A phenylalanine sits beside a leucine on one helix of the target, a DUF4442 domain-containing protein from a Myxococcales bacterium. These residues belong to a largely nonpolar surface bordered by arginines, against which a 71-residue minibinder was modelled. All structures and binding effects described here were computed, and however plausible, none was measured.

Target sequence: MSLVRDLMTGEGLVSRLLPGKQSGLALAMKAFGLFGVPMLGWIRPEVVELDDERCRLRIRFRRRTRNHVGSMYFGVLCAGADLASGLLAVRHAAKVNERIGLIFKDVHGDFRQKVMGHCFFECRDGAAIAEGVRQADWTGERVNVPTRILVWAEGGSPDQPAAVFQLTLSLKDQSTSKAPR

Starting binder sequence: MTEEEMLKQMQKMLIKLIKMVKKIDNNDDDDDNDDKLYKEAKKQFKIIEKLVELYKKGDFKKAEKILKKNQ

Backbone model:
């Protein structure tokens, strides 16, 4: 998985050979789906933007992402929201201490409108997540970081989201059992 | 081959993989070729990861062998 870390941060040999940052993010996202989380392989999220502050994803409106009544499946909305905050955490952990893993402590979703098209997800909590990563690295303790993810359909905007998620990331150095604190 | 030639071949492989990823992302639900394309993409990712590992270790002989095999 060191290839995915380099692609996410824009570092290393492969990142230098790529035609641009967006190509590296696309490869990293596909690698997650192929080797890490098979559900991502099924729903095929695309990274629109990823920097230190913000992650924006797109998940296409297609038969495999729709529910039985023809709108975007609730589980896809949850997975997209999860991924939008999680990619920021992976990016920051890769820069500081790649042994820091994440889980989600809790989730709250506010579903305001049906999503009837390609769907965007955005988390802007990069600074808070970066601080949480630094704290987990420094202390070796579990650190909880509240995040907020805006969801909207193509043609709309994040200012009038179709759904809003609040997710608490829980960050911890996974290798502390071998080293003195 | 030279280091410059090796890097160009790696870049060529990366461009091909980017095109493959775009095909996967653009594929509609009614196309049964998905599994074949996924398997090929997995193969190419593993080859590239191995090349990067060998390059970092300075094992250019093995890296060159893999590159020539995948020309």
């Amino acid at each position: 998985m060191s290839l995915v870390r380099d692609l996410m941060t824009g570092e290393g040999l492969v990142s230098r050979l790529l035609p641009g940052k967006q190509s590296g993010l696309a490869l990293a996202m596909k690698a997650f789906g192929l080797f890490g989380v098979p559900m991502l392989g099924w729903i095929r999220p695309e990274v629109v933007e990823l920097d230190d502050e913000r992650c924006r994803l797109r998940i296409r409106f297609r038969r495999r992402t729709r529910n039985h009544v023809g709108s975007m499946y609730f589980g896809v909305l949850c997975a997209g929201a999860d991924l939008a905050s999680g990619l920021l955490a992976v990016r920051h952990a890769a820069k500081v201490n790649e042994r820091i893993g994440l889980i989600f402590k809790d989730v709250h979703g506010d579903f305001r409108q049906k999503v009837m098209g390609h769907c965007f997800f955005e988390c802007r909590d990069g600074a808070a997540i970066a601080e949480g990563v630094r704290q987990a690295d420094w202390t070796g303790e579990r650190v909880n970081v509240p995040t907020r993810i805006l969801v909207w359909a193509e043609g709309g905007s994040p200012d009038q989201p179709a759904a809003v998620f609040q997710l608490t990331l829980s960050l911890k150095d996974q290798s502390t059992s071998k080293a003195p604190r | 081959m030279t280091e410059e030639e090796m890097l160009k071949q790696m870049q060529k492989m990366l461009i091909k993989l980017i095109k493959m990823v775009k095909k996967i992302d653009n594929n509609d639900d009614d196309d049964d070729n998905d599994d074949k394309l996924y398997k090929e993409a997995k193969k190419q990712f593993k080859i590239i990861e191995k090349l990067v590992e060998l390059y970092k270790k300075g094992d250019f002989k093995k890296a060159e062998k893999i590159l020539k095999k995948n020309q």

## Design 1: I18L

Binder I18, in the first helix, rested against target P19, S23 and L27. Swapping it for leucine gave higher predicted affinity. The leucine kept those partners and also reached target L18, while binder I15 gained contact with P19. Branching farther from the backbone probably suited this patch. The result became the working design.

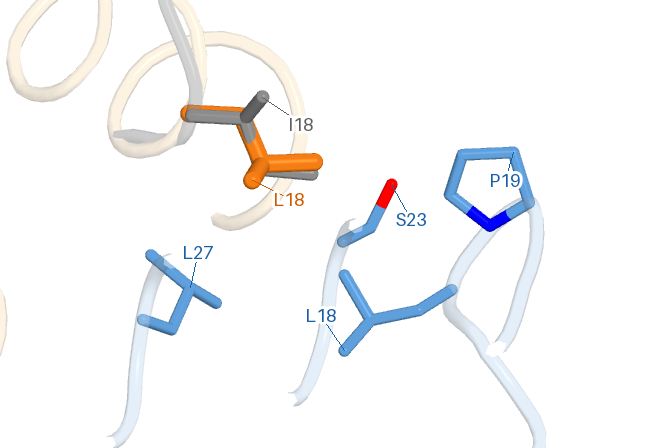
I18L beside target L18, P19, S23 and L27, with the old side chain gray, the new one orange and target residues blue. Only one of the repeated predictions is pictured each time, with dashes for its possible hydrogen bonds; the description keeps to bonds found in a majority of the models.

## Design 2: F45M

In the binder's second helix, F45 lay against target L27, K30, A31, L34 and F35. The predicted effect of methionine was negative, and F45 stayed. M45 touched the same residues, so the contacts alone did not explain the loss; a rigid, flat ring may fill the space better than a flexible chain.

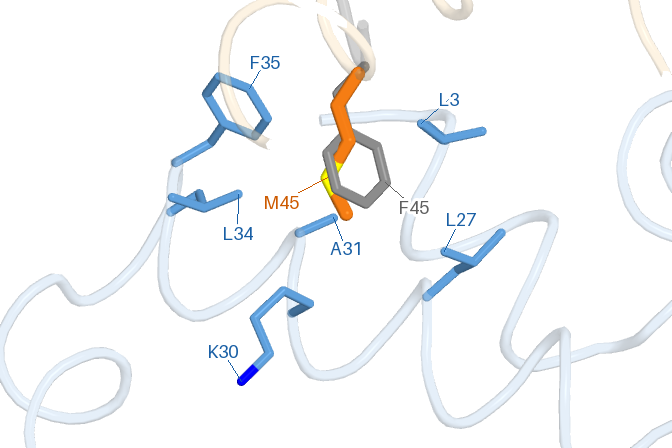
F45M among target L3, L27, K30, A31, L34 and F35.

## Design 3: D34V

Binder D34, in the second helix, formed a salt bridge with target R44. With valine there, predicted affinity was higher, and the swap was kept. V34 only grazed R44, and binder N27 lost a backbone hydrogen bond to target R62. These changes did not account for the gain, although removing an acid from the binder's crowded run of aspartates may have helped.

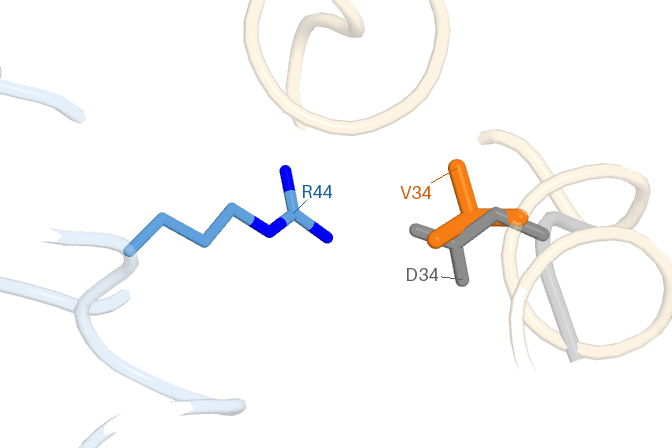
D34V next to target R44.

## Design 4: Q11R+I15L+Y38N

In the first helix, Q11 touched target L17 and hydrogen-bonded to its backbone, while I15 met target P19. In the second, Y38 lay against target L34 and G41, with hydrogen bonds to the G41 backbone and to R44.

The combined predicted effect was positive, and all three swaps entered the working design. R11 scarcely reached target L17, L15 still met P19, and N38 retained only L34. Binder N27 regained its bond to R62, and binder D25 no longer sat close to the like-charged target E46. That relief may have contributed, but no single swap could be credited.

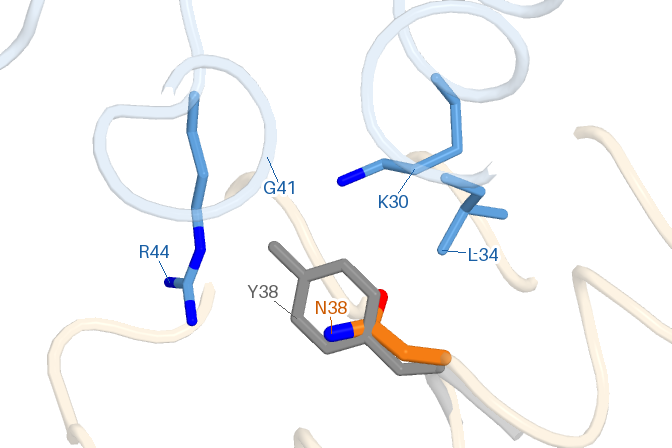
Y38N with target K30, L34, G41 and R44.

## Design 5: Y55H

Y55, late in the binder's second helix, leaned on target L13. Histidine left predicted affinity essentially unchanged and was not adopted. H55 also touched L13, suggesting that either ring could cover this leucine.

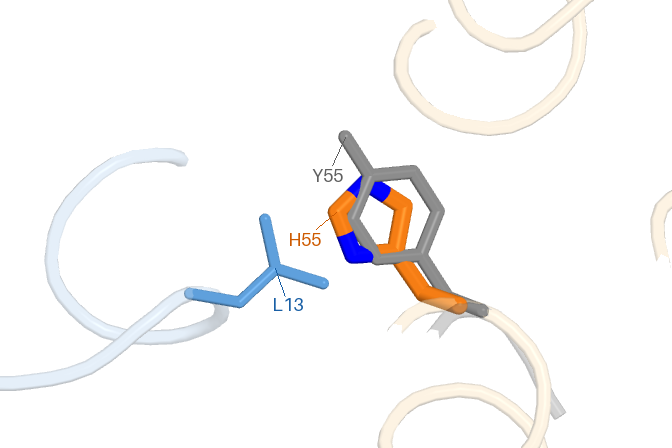
Y55H beside target L13.

## Design 6: I48F

From the second helix, binder I48 just brushed target L3 and V14. Predicted affinity was lower with phenylalanine, so isoleucine remained. F48 made fuller contact with both residues, but binder L7 and M10 lost target L13, and L7 also lost target L17. The larger ring may have displaced the first helix.

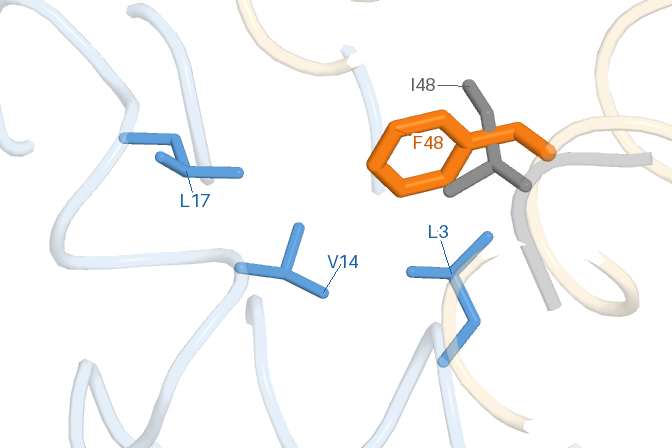
I48F near target L3, V14 and L17.

## Design 7: L15R+I24P+F45W

Binder L15 touched target P19, the backbone of I24 in the same helix hydrogen-bonded to target R44, and F45 occupied its site between target L27 and F35. The predicted effect was strongly negative, and the set was dropped.

Neither R15 nor P24 held a stable target contact. W45 reached toward target L3, V4 and L7 while losing K30 and L34. Proline's disruption of the helix, lost nonpolar contact at 15 or the oversized ring could each have been responsible.

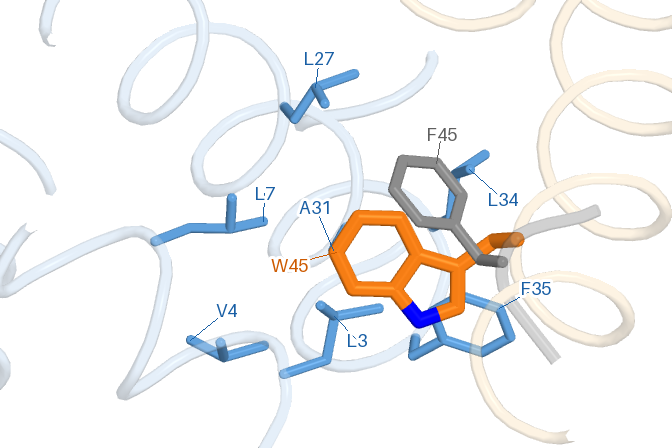
F45W with target L3, V4, L7, L27, A31, L34 and F35.

## Design 8: L17M+D30E+F45N

Binder L17, in the first helix, met target L27, and loop residue D30 paired with target R64. F45 held its usual partners. These swaps gave far lower predicted affinity and were discarded.

M17 still touched L27, but E30 had no consistent partner and N45 kept only F35. Placing a small polar residue on a broad nonpolar surface was a likely cause, consistent with design 2, though it was not tested alone.

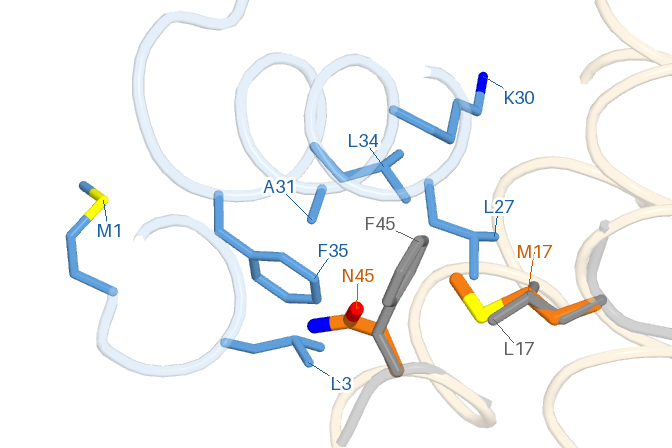
F45N and L17M with target M1, L3, L27, K30, A31, L34 and F35.

## Design 9: L18Y+N26W+N38Q

Binder L18 contacted target S23 and L27, N26 at the end of the first helix hydrogen-bonded to target R60, and N38 touched target L34. Predicted affinity was much lower, and the working design stood. The binder could not be placed reliably, so no new contacts could be read. Crowding by the two large aromatic residues was only a conjecture.

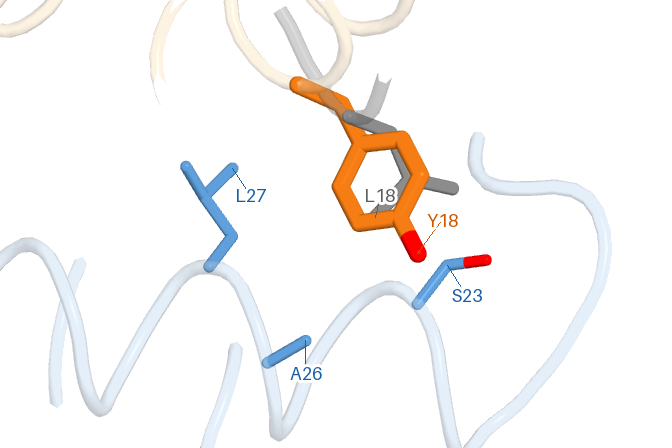
L18Y with target S23, A26 and L27.

## Design 10: L18N+V34E+K42Y

Binder L18 sat against target S23 and L27, V34 grazed target R44, and K42 in the second helix lay along target F35. Together the swaps had a large negative predicted effect and were not retained.

N18 hydrogen-bonded to S23 but left L27. E34 formed salt bridges with target R44 and R64, and Y42 touched target L34 and F35. The added polar bonds may have been poor compensation for lost nonpolar packing, and design 3 had already favored valine over an acid at 34.

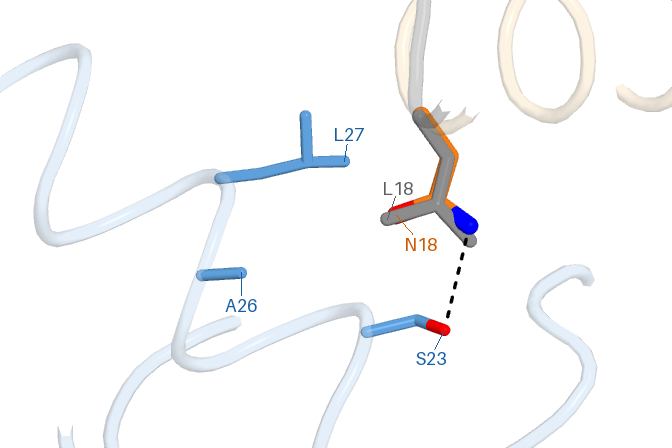
L18N near target S23, A26 and L27.

## Design 11: L18N+D30E+A41V

Binder L18 again started against target S23 and L27, D30 was paired with target R64, and A41 in the second helix barely reached target L34. Predicted affinity came out lower, so none of the swaps was kept.

This time N18 bonded to S23 while still touching L27. E30 traded the salt bridge for contact with target W42, and V41 settled against L34. Partly burying an amide or losing the ion pair could have been costly, but the two could not be separated.

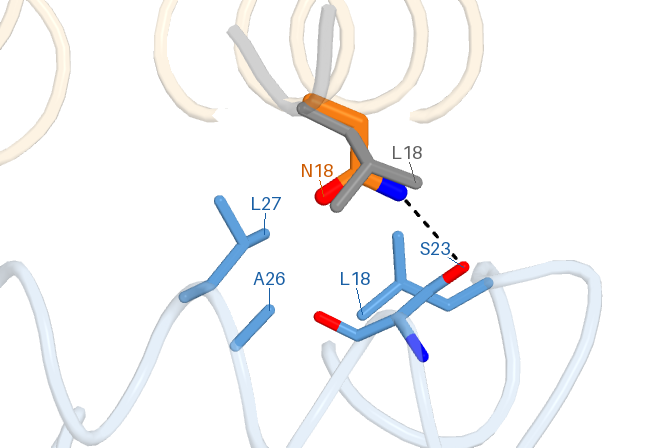
L18N with target L18, S23, A26 and L27.

## Design 12: L17I+N26G+I48A

Binder L17 touched target L27, N26 bonded to target R60, and I48 lightly met target L3 and V14. The predicted effect was sharply negative, and the swaps were set aside.

I17 kept L27, G26 had no lasting contact, and A48 only skimmed L3. Binder L7 and M10 lost target L13, and binder V21 lost L27. Glycine and isoleucine favor helices less than alanine and leucine, and the smaller residue at 48 may have left a gap, so several causes were possible.

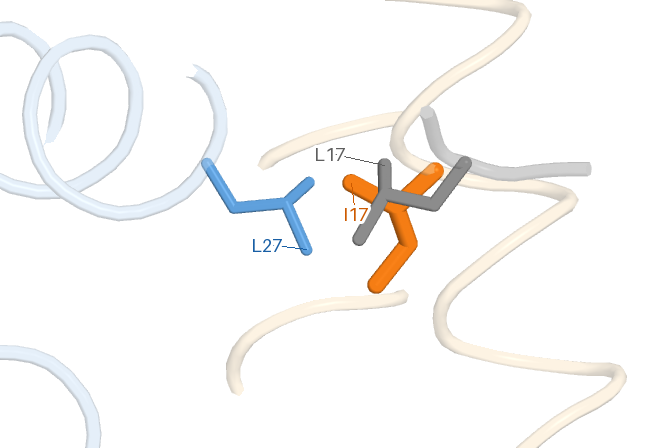
L17I beside target L27.

## Design 13: E53K

E53, in the binder's second helix, had no regular partner on the target. The charge reversal was neutral for predicted affinity and was not carried forward. K53 also made no stable contact, which probably explained the indifference.

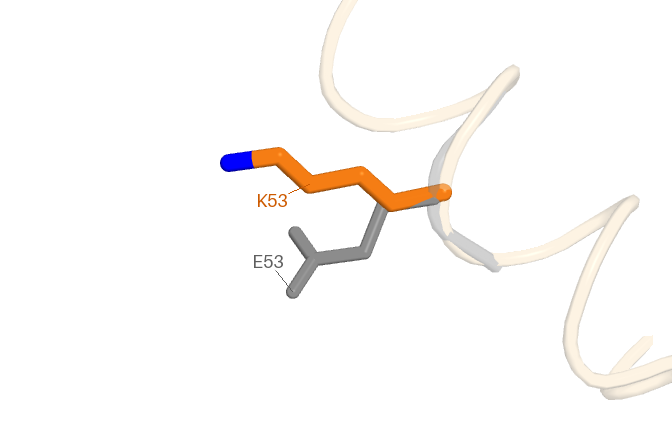
E53K, with no target residue close enough to be drawn.

## Design 14: N26A+N27E+K46L

Binder N26 hydrogen-bonded to target R60, the backbone of loop residue N27 bonded to target R44 and R62, and K46 in the second helix touched target F35. Predicted affinity was higher, and this became the working design.

A26 hardly reached R60, E27 kept only the R44 bond, and L46 lay against F35. Binder D29 gained a hydrogen bond to the backbone of target R63, while binder D31 formed a salt bridge with R63 and touched R64. A repositioned loop or a more nonpolar neighbor for F35 could have supplied the gain. The R60 bond appeared dispensable.

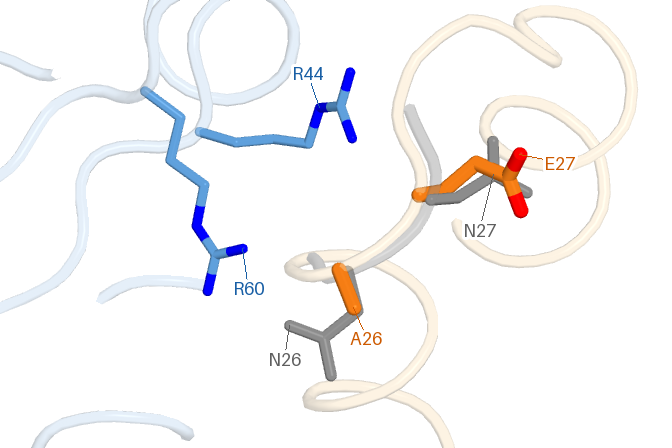
N27E and N26A with target R44 and R60.

## Design 15: D25N+E49D+E53K

Binder D25, in the first helix, formed a salt bridge with target K30, touched target E46 and bonded through its backbone to target R62. In the second helix, E49 brushed target S2 and L3, and E53 had no steady partner. Predicted affinity was about the same, and the swaps were not adopted.

N25 lost the salt bridge but kept the other contacts, D49 touched target M1 and L3, and K53 grazed S2. Either the bridge mattered little or the new contacts offset its loss.

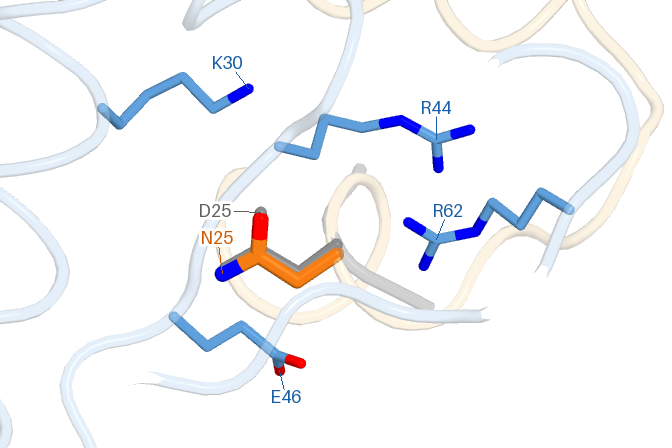
D25N with target K30, R44, E46 and R62.

## What the predictions favor

Design 14 was the best overall, carrying Q11R+I15L+I18L+N26A+N27E+D34V+Y38N+K46L. Its predicted affinity was far higher than that of the start, and its interface was modelled with confidence.

Final binder sequence: MTEEEMLKQMRKMLLKLLKMVKKIDAEDDDDDNVDKLNKEAKKQFLIIEKLVELYKKGDFKKAEKILKKNQ

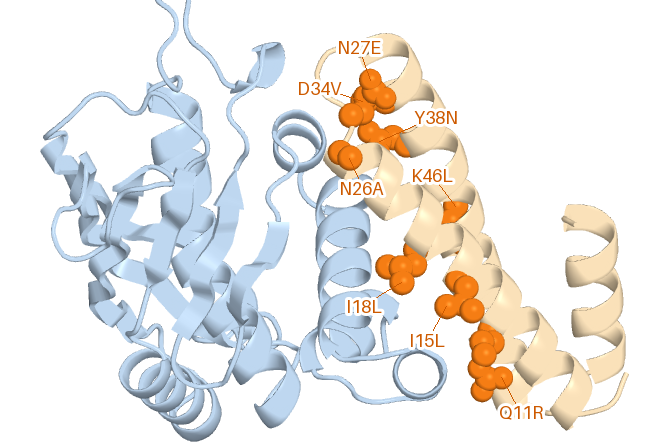
The final complex, with the target pale blue, the binder pale orange and side chains that differ from the start as orange spheres.

The predictions favored a nonpolar first helix, with binder L7, M10, L14, L15, L17, L18 and V21 covering the target from L13 to K30. Leucine was the preferred residue at 18. In the second helix, they favored phenylalanine at 45 against target L27, K30, A31, L34 and F35, with L46 accommodated beside F35. Valine was preferred to aspartate at 34, and isoleucine to phenylalanine at 48. Position 55 accepted tyrosine or histidine, and 53 either charge.

At the basic rim, the best model used backbone bonds from binder residues 24, 25 and 27 to target R44 and R62, with binder D31 and D35 meeting target R63 and R64. Extra salt bridges did not reliably raise predicted affinity. The predictions argued against replacing F45 and, less directly because these swaps came in combinations, against asparagine or tyrosine at 18, glutamate at 30, and proline or glycine near the end of the first helix.